The target is a DUF7793 domain-containing protein from Bacteroidota.

Target sequence: MDASTTIETTGSIISKFDTEIIKIKFKNDAHVSLDEAIEIADSTIKVCGNQKFLLLIDATEIYGIMDPDAMDYFTNDERLVGLRMAQAMVVDNLPIRLFANIYMRVKKPAGEVKIFGNIDEAIAWLSELRHLVSKS

Starting minibinder sequence: MSEEEREERRRRRRRIARMMRFFREFVVHFLGELEAEFIEILRTMRRIRRRGGPASLEEARRERRELLREIRDTVEDFVRLYRFLLREMRRA

Folding the sequences together gives this model.
């Protein structure tokens, strides 16, 4: 709802990509602890204005890490679970892809979740899902 | 080799070393969760056997088979990740 819909955390930038899609871009070499996962969740809720949204996670060009308890928090935060209708995770290197595969297999996050090798494919897929968050 | 190339190589080494340090934590965490789920399935099967009910037992056996597949696939991904990190360390 406001022109300042970009929030920066220690390891990420959270912004409104468009009306329905929120983008989280991880900074190079980010290390996401539980404290930062809470900050990212809080920031995402602020940016979405407590409205349903589609999530674009840009993890390209990074060798970042997220602690397991941080993953648990972001996955299970009830505010996010209720509002995040789909998420596309963009990864472009083997170690990050393998961590993401393990996360998906074990945590089985709710909603539509998919991993992509490039951002354009992720955006196209999320665009097919805009009906999940648009009013009708 | 230029100083830019030396610095880039040092950065890559630090990055890979950091990922190796966190690899063990991920292994313990995710395999531990799968182990706990497997133990719970075994407890459920024991309870069903005491009561009888072949359909309920077959459902628990299906869940066990699925979990064993997930454990296998996860271990395979850890092996691939470990081999990749070792290879990158040798190149650094």
């Amino acid at each position: 709802m406001d022109a300042s819909t970009t929030i920066e955390t220690t390891g990420s930038i959270i912004s409104k990509f468009d009306t329905e899609i929120i983008k989280i871009k991880f900074k190079n070499d980010a290390h996401v602890s539980l404290d930062e996962a809470i900050e990212i969740a809080d920031s995402t809720i602020k940016v979405c204005g407590n409205q349903k949204f589609l999530l674009l996670i840009d993890a390209t060009e990074i060798y970042g890490i997220m602690d397991p308890d941080a993953m648990d928090y972001f996955t299970n935060d009830e505010r996010l679970v209720g509002l995040r209708m789909a998420q596309a995770m963009v990864v472009d290197n083997l170690p990050i892809r393998l961590f993401a595969n393990i996360y998906m297999r074990v945590k089985k996050p709710a909603g539509e979740v998919k991993i992509f090798g490039n951002i354009d494919e992720a955006i196209a897929w999320l665009s097919e899902l805009r009906h999940l968050v648009s009013k009708s | 080799m230029s100083e830019e190339e030396r610095e880039e190589r040092r950065r890559r080494r630090r990055r890979i070393a950091r990922m190796m340090r966190f690899f063990r934590e991920f292994v313990v965490h995710f395999l531990g969760e799968l182990e706990a789920e497997f133990i719970e399935i075994l407890r459920t099967m024991r309870r069903i056997r005491r009561r009888g009910g072949p359909a309920s037992l077959e459902e628990a056996r299906r869940e066990r088979r699925e979990l064993l597949r997930e454990i296998r696939d996860t271990v395979e991904d850890f092996v691939r990740l470990y081999r990749f990190l070792l290879r990158e360390m040798r190149r650094a």

All structures and outcomes described here are computed predictions rather than measurements.

The first variant makes the swaps F22Y, H29Y and E70D. Binder Phe22 lies against target Ile65, His29 meets target Pro68 and Lys107, and Glu70 touches target Arg105 and pairs with Lys108. The calculation favors the variant, which becomes the incumbent, the design on which further swaps are made. Tyr22 adds packing against target Met66 and Phe99 and a hydrogen bond to the Met66 backbone, Tyr29 bonds to target Asp72, and Asp70 keeps the glutamate's partners. The tyrosines may help by adding hydroxyl bonds while preserving ring packing.

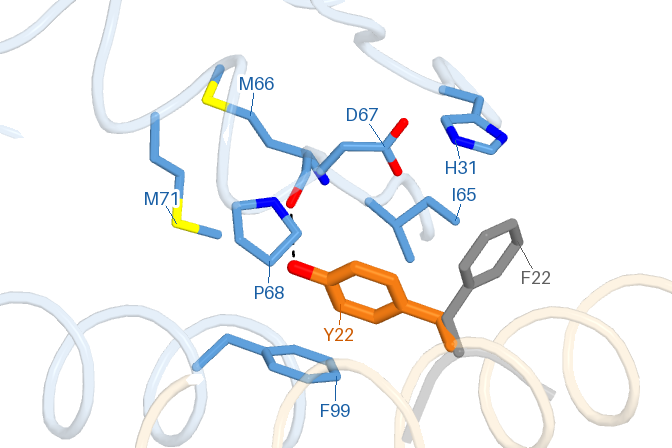
F22Y near target Ile65, Met66 and Phe99, with the old side chain gray, the new one orange and target residues blue. Throughout, dashed lines are the polar contacts of just the one model drawn; the discussion ignores those that don't recur across predictions.

R80F and F84W alter the binder's second helix, where Arg80 rests on target Leu98 and Phe84 on target Leu94 and Pro95. Predicted affinity is higher, and both swaps are carried forward. Phe80 covers target Leu94 as well as Leu98, while Trp84 sits on Pro95. Broad aromatic faces plausibly suit this nonpolar patch.

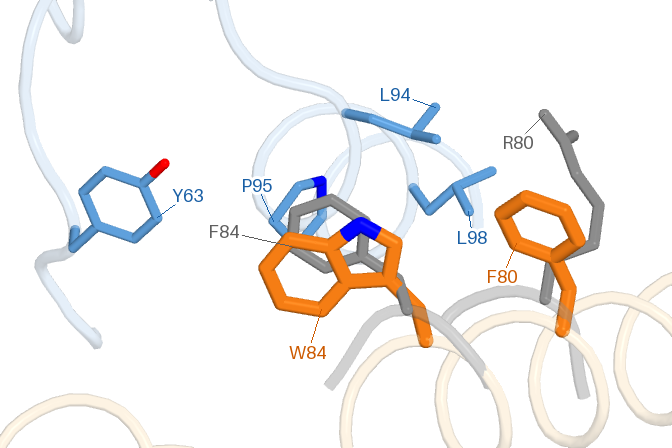
F84W and R80F beside target Leu94, Pro95 and Leu98.

Y29F, L34V and L81Y replace the binder tyrosine bonded to target Asp72, the leucine on target Val106, and the leucine among target Pro95, Leu98 and Phe99. The calculation strongly disfavors this variant, so the incumbent stays. No reliable binding arrangement emerges, leaving a lost hydrogen bond or crowding at binder position 81 as conjectures.

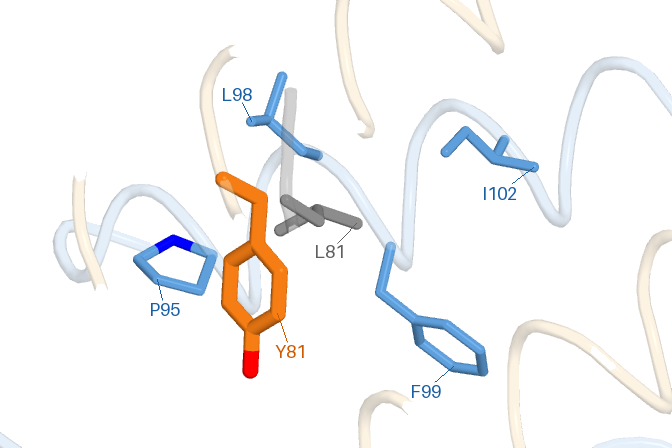
L81Y with target Pro95, Leu98, Phe99 and Ile102.

In the incumbent, Arg18 forms a salt bridge with target Asp29 and bonds to the Tyr63 backbone, Tyr22 now touches only target Ile65, and Leu34 meets target Val106. Together, R18K, Y22H and L34M are expected to reduce affinity. Lys18 shifts to target His31 and Ile65, His22 bonds to the target Met66 backbone, and Met34 stays on Val106. Losing the arginine's polar links may contribute, though no swap is isolated.

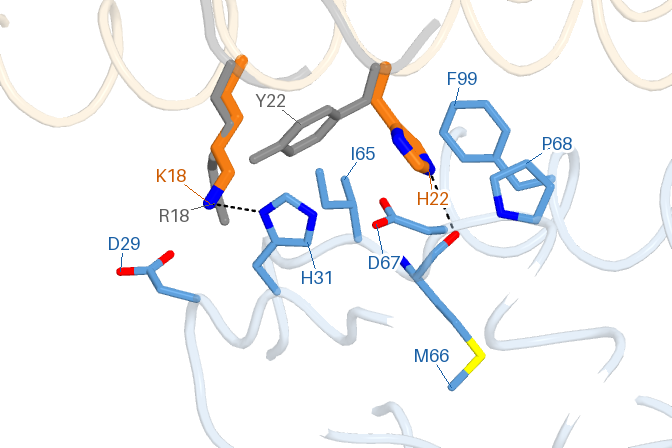
Y22H and R18K near target Asp29, His31, Ile65 and Met66.

R18I and E33M put nonpolar side chains in place of binder Arg18 and Glu33, the partners of target Asp29 and Lys107. The pair is predicted to destabilize the complex greatly. Ile18 lies on target Tyr63 and Ile65, and Met33 on target Val106 and Lys107. Both salt bridges vanish, as does that between binder Arg15 and target Asp29, and the new packing probably cannot offset their combined loss.

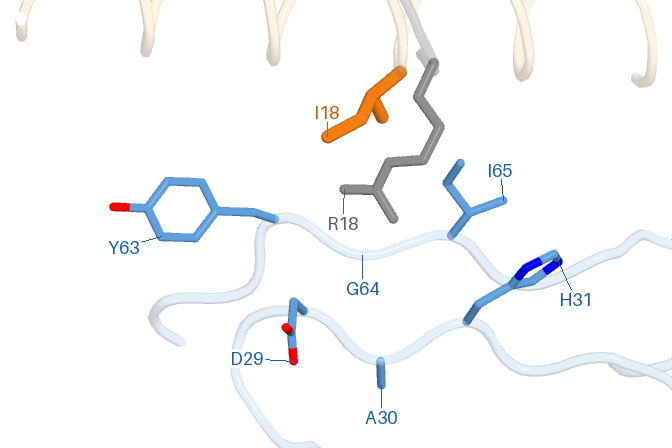
R18I beside target Asp29, Tyr63 and Ile65.

The next variant combines R18F, again at the partner of target Asp29, with F26Y and F80V. Binder Phe26 touches target Phe99 and Ile102, and Phe80 spans target Leu94 and Leu98. Predicted affinity is essentially unchanged, and the incumbent is retained. Phe18 only grazes target Ile65 and Val80 keeps just Leu98, but Tyr26 hydrogen-bonds to the target Met66 backbone, which may balance those losses.

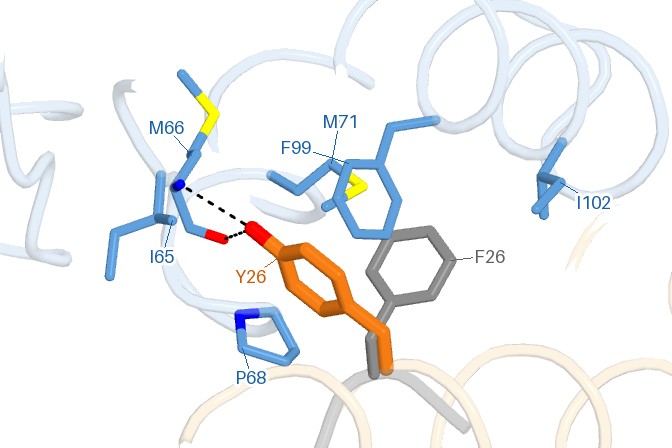
F26Y among target Met66, Pro68, Phe99 and Ile102.

Y22A, E33D and F78L shrink the binder side chains facing target Ile65, Lys107 and Ile102, respectively. Predicted affinity is much lower. Each replacement keeps its partner, but binder Arg18 loses its salt bridge to target Asp29. Removing the Tyr22 ring may leave a gap that unsettles the first helix.

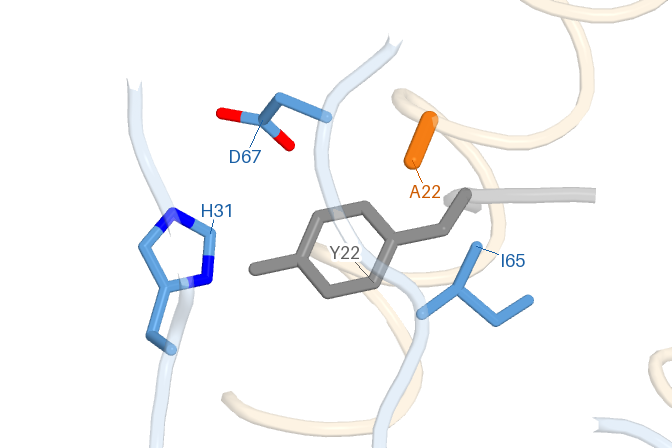
Y22A near target His31, Ile65 and Asp67.

Binder Met19 lies against target Tyr63 and Pro95, Thr74 bonds to target Arg105, and Leu81 contacts target Pro95, Leu98 and Phe99. The combination M19F, T74S and L81F is predicted to be highly damaging. All those contacts persist, and Phe19 even adds target Ile65 and Phe99, so the contacts do not explain the result. The rigid rings may simply fit poorly.

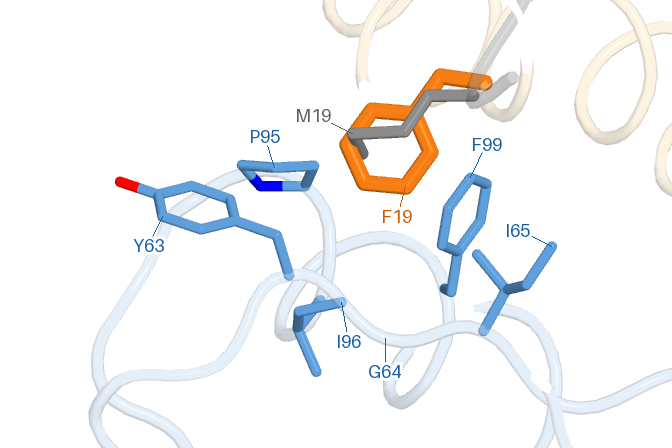
M19F among target Tyr63, Ile65, Pro95 and Phe99.

R18K, Y22F and F30Q change the binder's partners for target Asp29 and Ile65, along with Phe30, which touches target Pro68, Tyr103, Val106 and Lys107. The variant is expected to reduce affinity sharply. Lys18 finds no lasting partner, Phe22 remains on Ile65, and Gln30 lies against target Ile102 and Val106. A polar amide on that hydrophobic surface may compound the loss of the salt bridge.

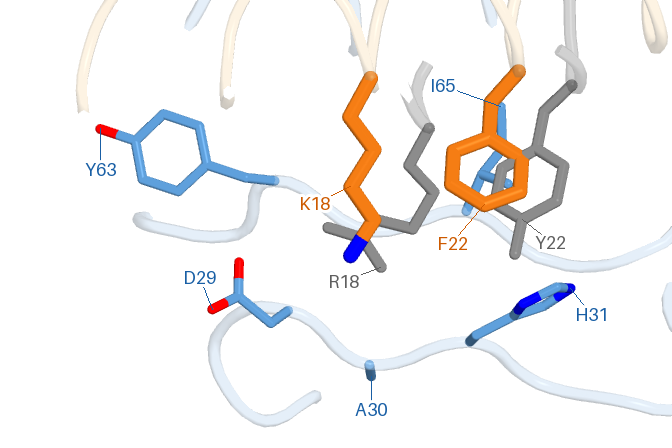
Y22F and R18K with target Asp29, Tyr63 and Ile65.

Binder Glu37 only brushes target Val106, whereas Phe78 rests on target Ile102. With E37D and F78Y, the design is disfavored by the calculation. Neither new residue holds a contact, and binder Leu81 parts from target Phe99. The added hydroxyl may be unwelcome beside the nonpolar Ile102.

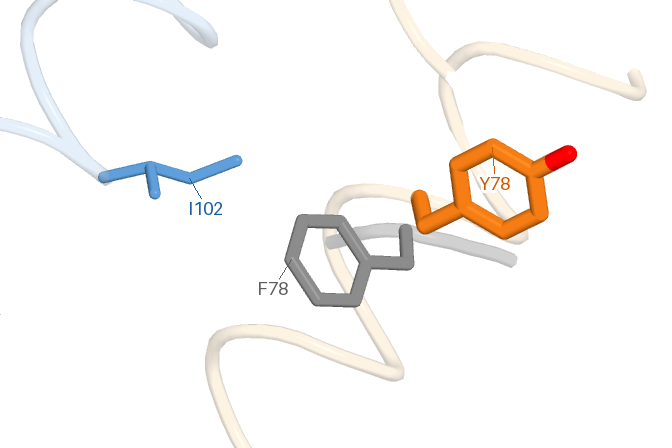
F78Y with target Ile102.

Y22H, F23L and D77A replace the binder rings on target Ile65 and Phe99 and the aspartate that touches target Ile102 and pairs with Arg105. They are predicted to destabilize the complex severely. The binder cannot be placed with confidence, so its new contacts are unknown, although alanine could not sustain the salt bridge.

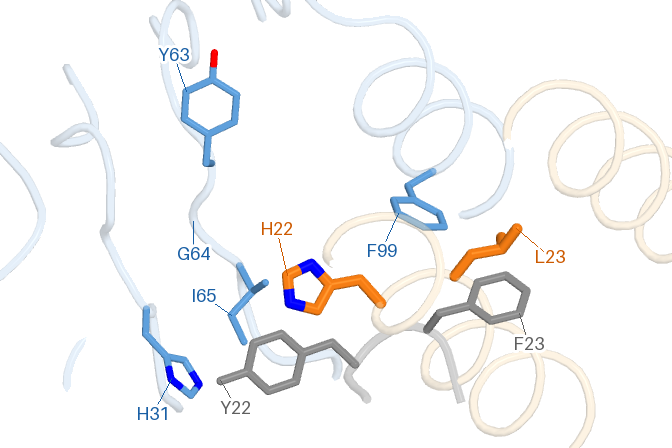
Y22H and F23L with target Ile65 and Phe99.

M19V shortens the binder residue on target Tyr63 and Pro95, while L34Y enlarges the one on target Val106. Predicted affinity is lower. Val19 keeps Tyr63 but trades Pro95 for target Phe99, and Tyr34 remains on Val106. Valine's short reach and weak preference for helices could both matter.

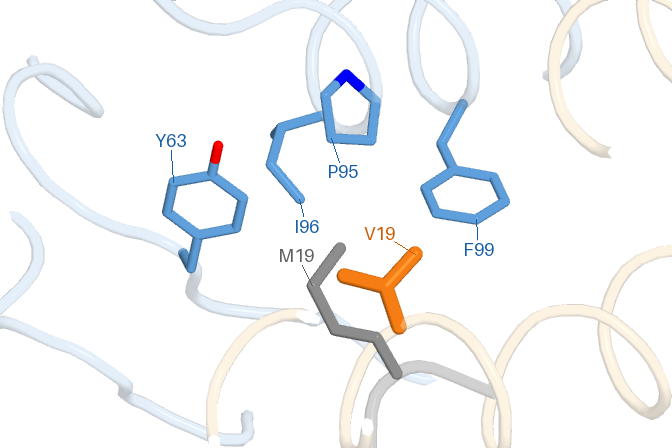
M19V near target Tyr63, Pro95 and Phe99.

D70Y and T74D act where binder Asp70 pairs with target Lys108 and Thr74 bonds to target Arg105. The calculation heavily disfavors the variant and yields no dependable structure of the complex. An acid near Arg105 might seem attractive, but aspartate may be costly to bury at binder position 74.

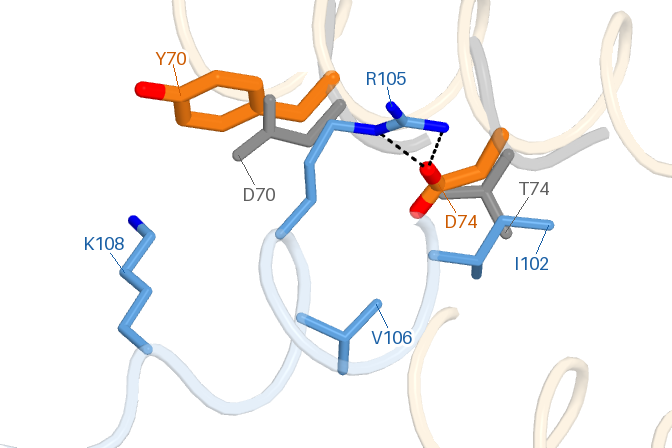
T74D and D70Y with target Ile102, Arg105 and Lys108.

M19L, F30I and F78L introduce branched aliphatic side chains. Binder Met19 touches target Tyr63 and Pro95, Phe30 meets target Pro68, Tyr103, Val106 and Lys107, and Phe78 meets target Ile102. The set is expected to enhance affinity and gives the new incumbent. Leu19 and Leu78 keep their predecessors' partners, Ile30 settles on target Ile102 and Val106, and binder Tyr29 gains target Tyr103. Compact hydrophobic groups may fit this surface more closely. F78L also appeared in a strongly disfavored variant, suggesting that its companions there, Y22A and E33D, carried the cost.

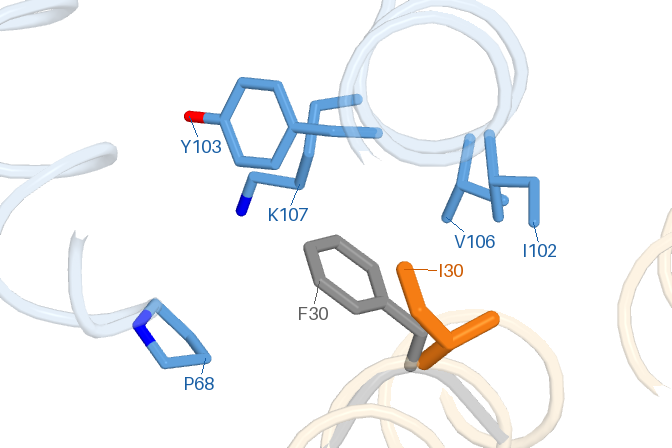
F30I among target Ile102, Tyr103 and Val106.

R15N, L19N and D73N place asparagine at three binder sites. Arg15 pairs with target Asp29 and leans on Tyr63, Leu19 touches target Tyr63 and Pro95, and Asp73 lies against target Arg105. The change is predicted to be very damaging. Asn15 retains only Tyr63, Asn19 only Pro95, and Asn73 stays on Arg105. Polarity at the hydrophobic position 19 is a plausible cause, perhaps alongside the lost salt bridge.

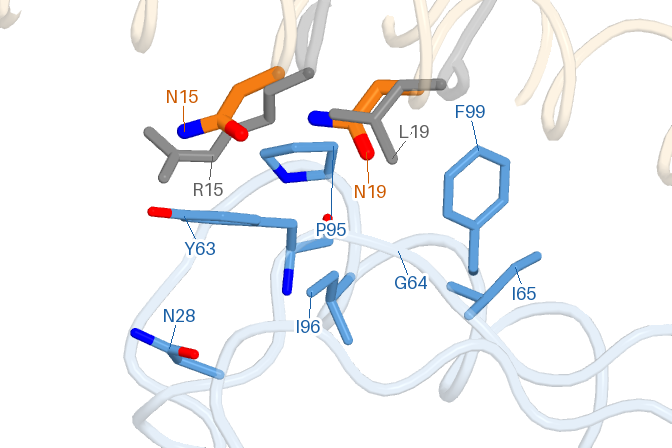
L19N and R15N near target Tyr63 and Pro95.

R15A and E33T remove binder charges that pair with target Asp29 and Lys107. The swaps are predicted to be tolerated, with no clear gain, and are not adopted. Ala15 touches target Tyr63, Thr33 touches target Val106, and binder Tyr29 picks up packing against Lys107. These salt bridges seem dispensable while binder Arg18 remains, which strengthens the suspicion of L19N in the preceding variant.

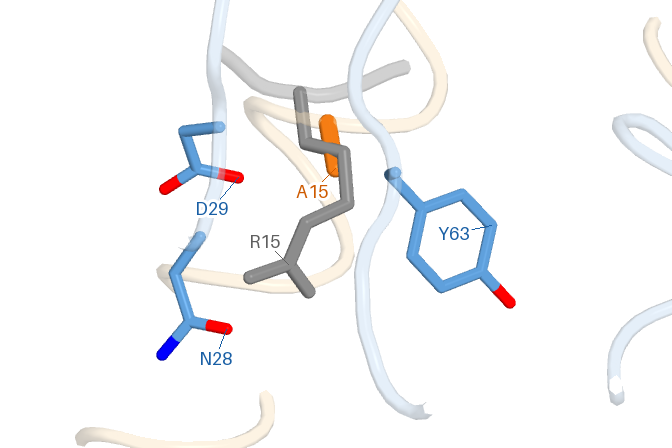
R15A beside target Asn28, Asp29 and Tyr63.

D70I and F80V replace the binder aspartate on target Arg105 and Lys108 and the ring on target Leu94 and Leu98. Predicted affinity is about the same, and the incumbent stands. Ile70 keeps only Arg105 and Val80 only Leu98, while binder Phe26 gains target Tyr103. Neither the Lys108 salt bridge nor a ring at binder position 80 appears essential.

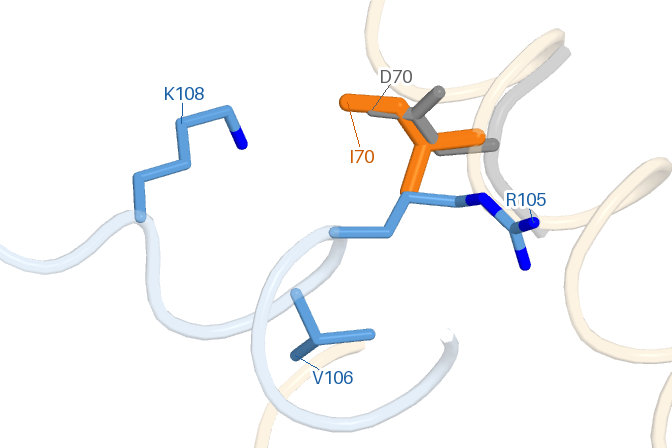
D70I near target Arg105, Val106 and Lys108.

The best design overall carries M19L, F22Y, H29Y, F30I, E70D, F78L, R80F and F84W. The calculation strongly favors it over the start and models its interface with confidence.

Final sequence: MSEEEREERRRRRRRIARLMRYFREFVVYILGELEAEFIEILRTMRRIRRRGGPASLEEARRERRELLRDIRDTVEDLVFLYRWLLREMRRA

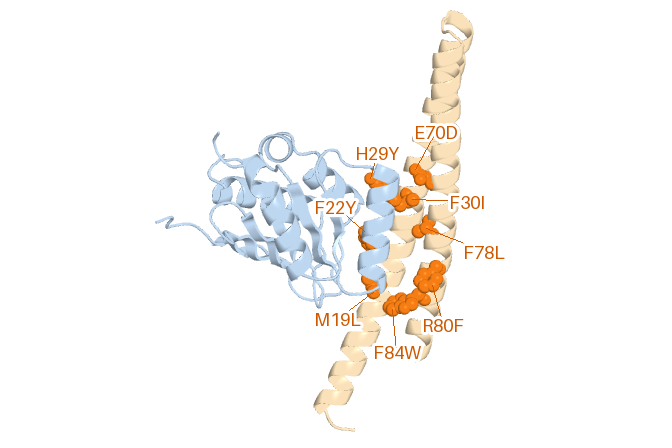
The final complex, with the target pale blue, the binder pale orange and side chains that differ from the start as orange spheres.

For this target, the predictions favor a hydrophobic face spread over two binder helices. It places leucine at 19 against target Tyr63 and Pro95, phenylalanines at 23 and 26 against target Phe99, and aliphatic residues at 30, 34 and 78 over target Ile102 and Val106. Binder Leu81 and Trp84 cover the patch around target Pro95. Tyrosines suit binder positions 22 and 29, where in the final model they hydrogen-bond to the target Met66 backbone and to target Asp72 and Lys107, respectively. Around this core, the favored designs keep binder Arg18 opposite target Asp29, and Thr74 and Asp77 opposite target Arg105, while binder positions 15, 33, 70 and 80 allow some variation.

The predictions argue against polar side chains at binder positions 19, 30 and 78, alanine or histidine at 22, aromatic rings at 81, and giving up all the salt bridges to target Asp29 and Lys107 at once. Because every variant combines swaps, these preferences for individual positions remain inferences.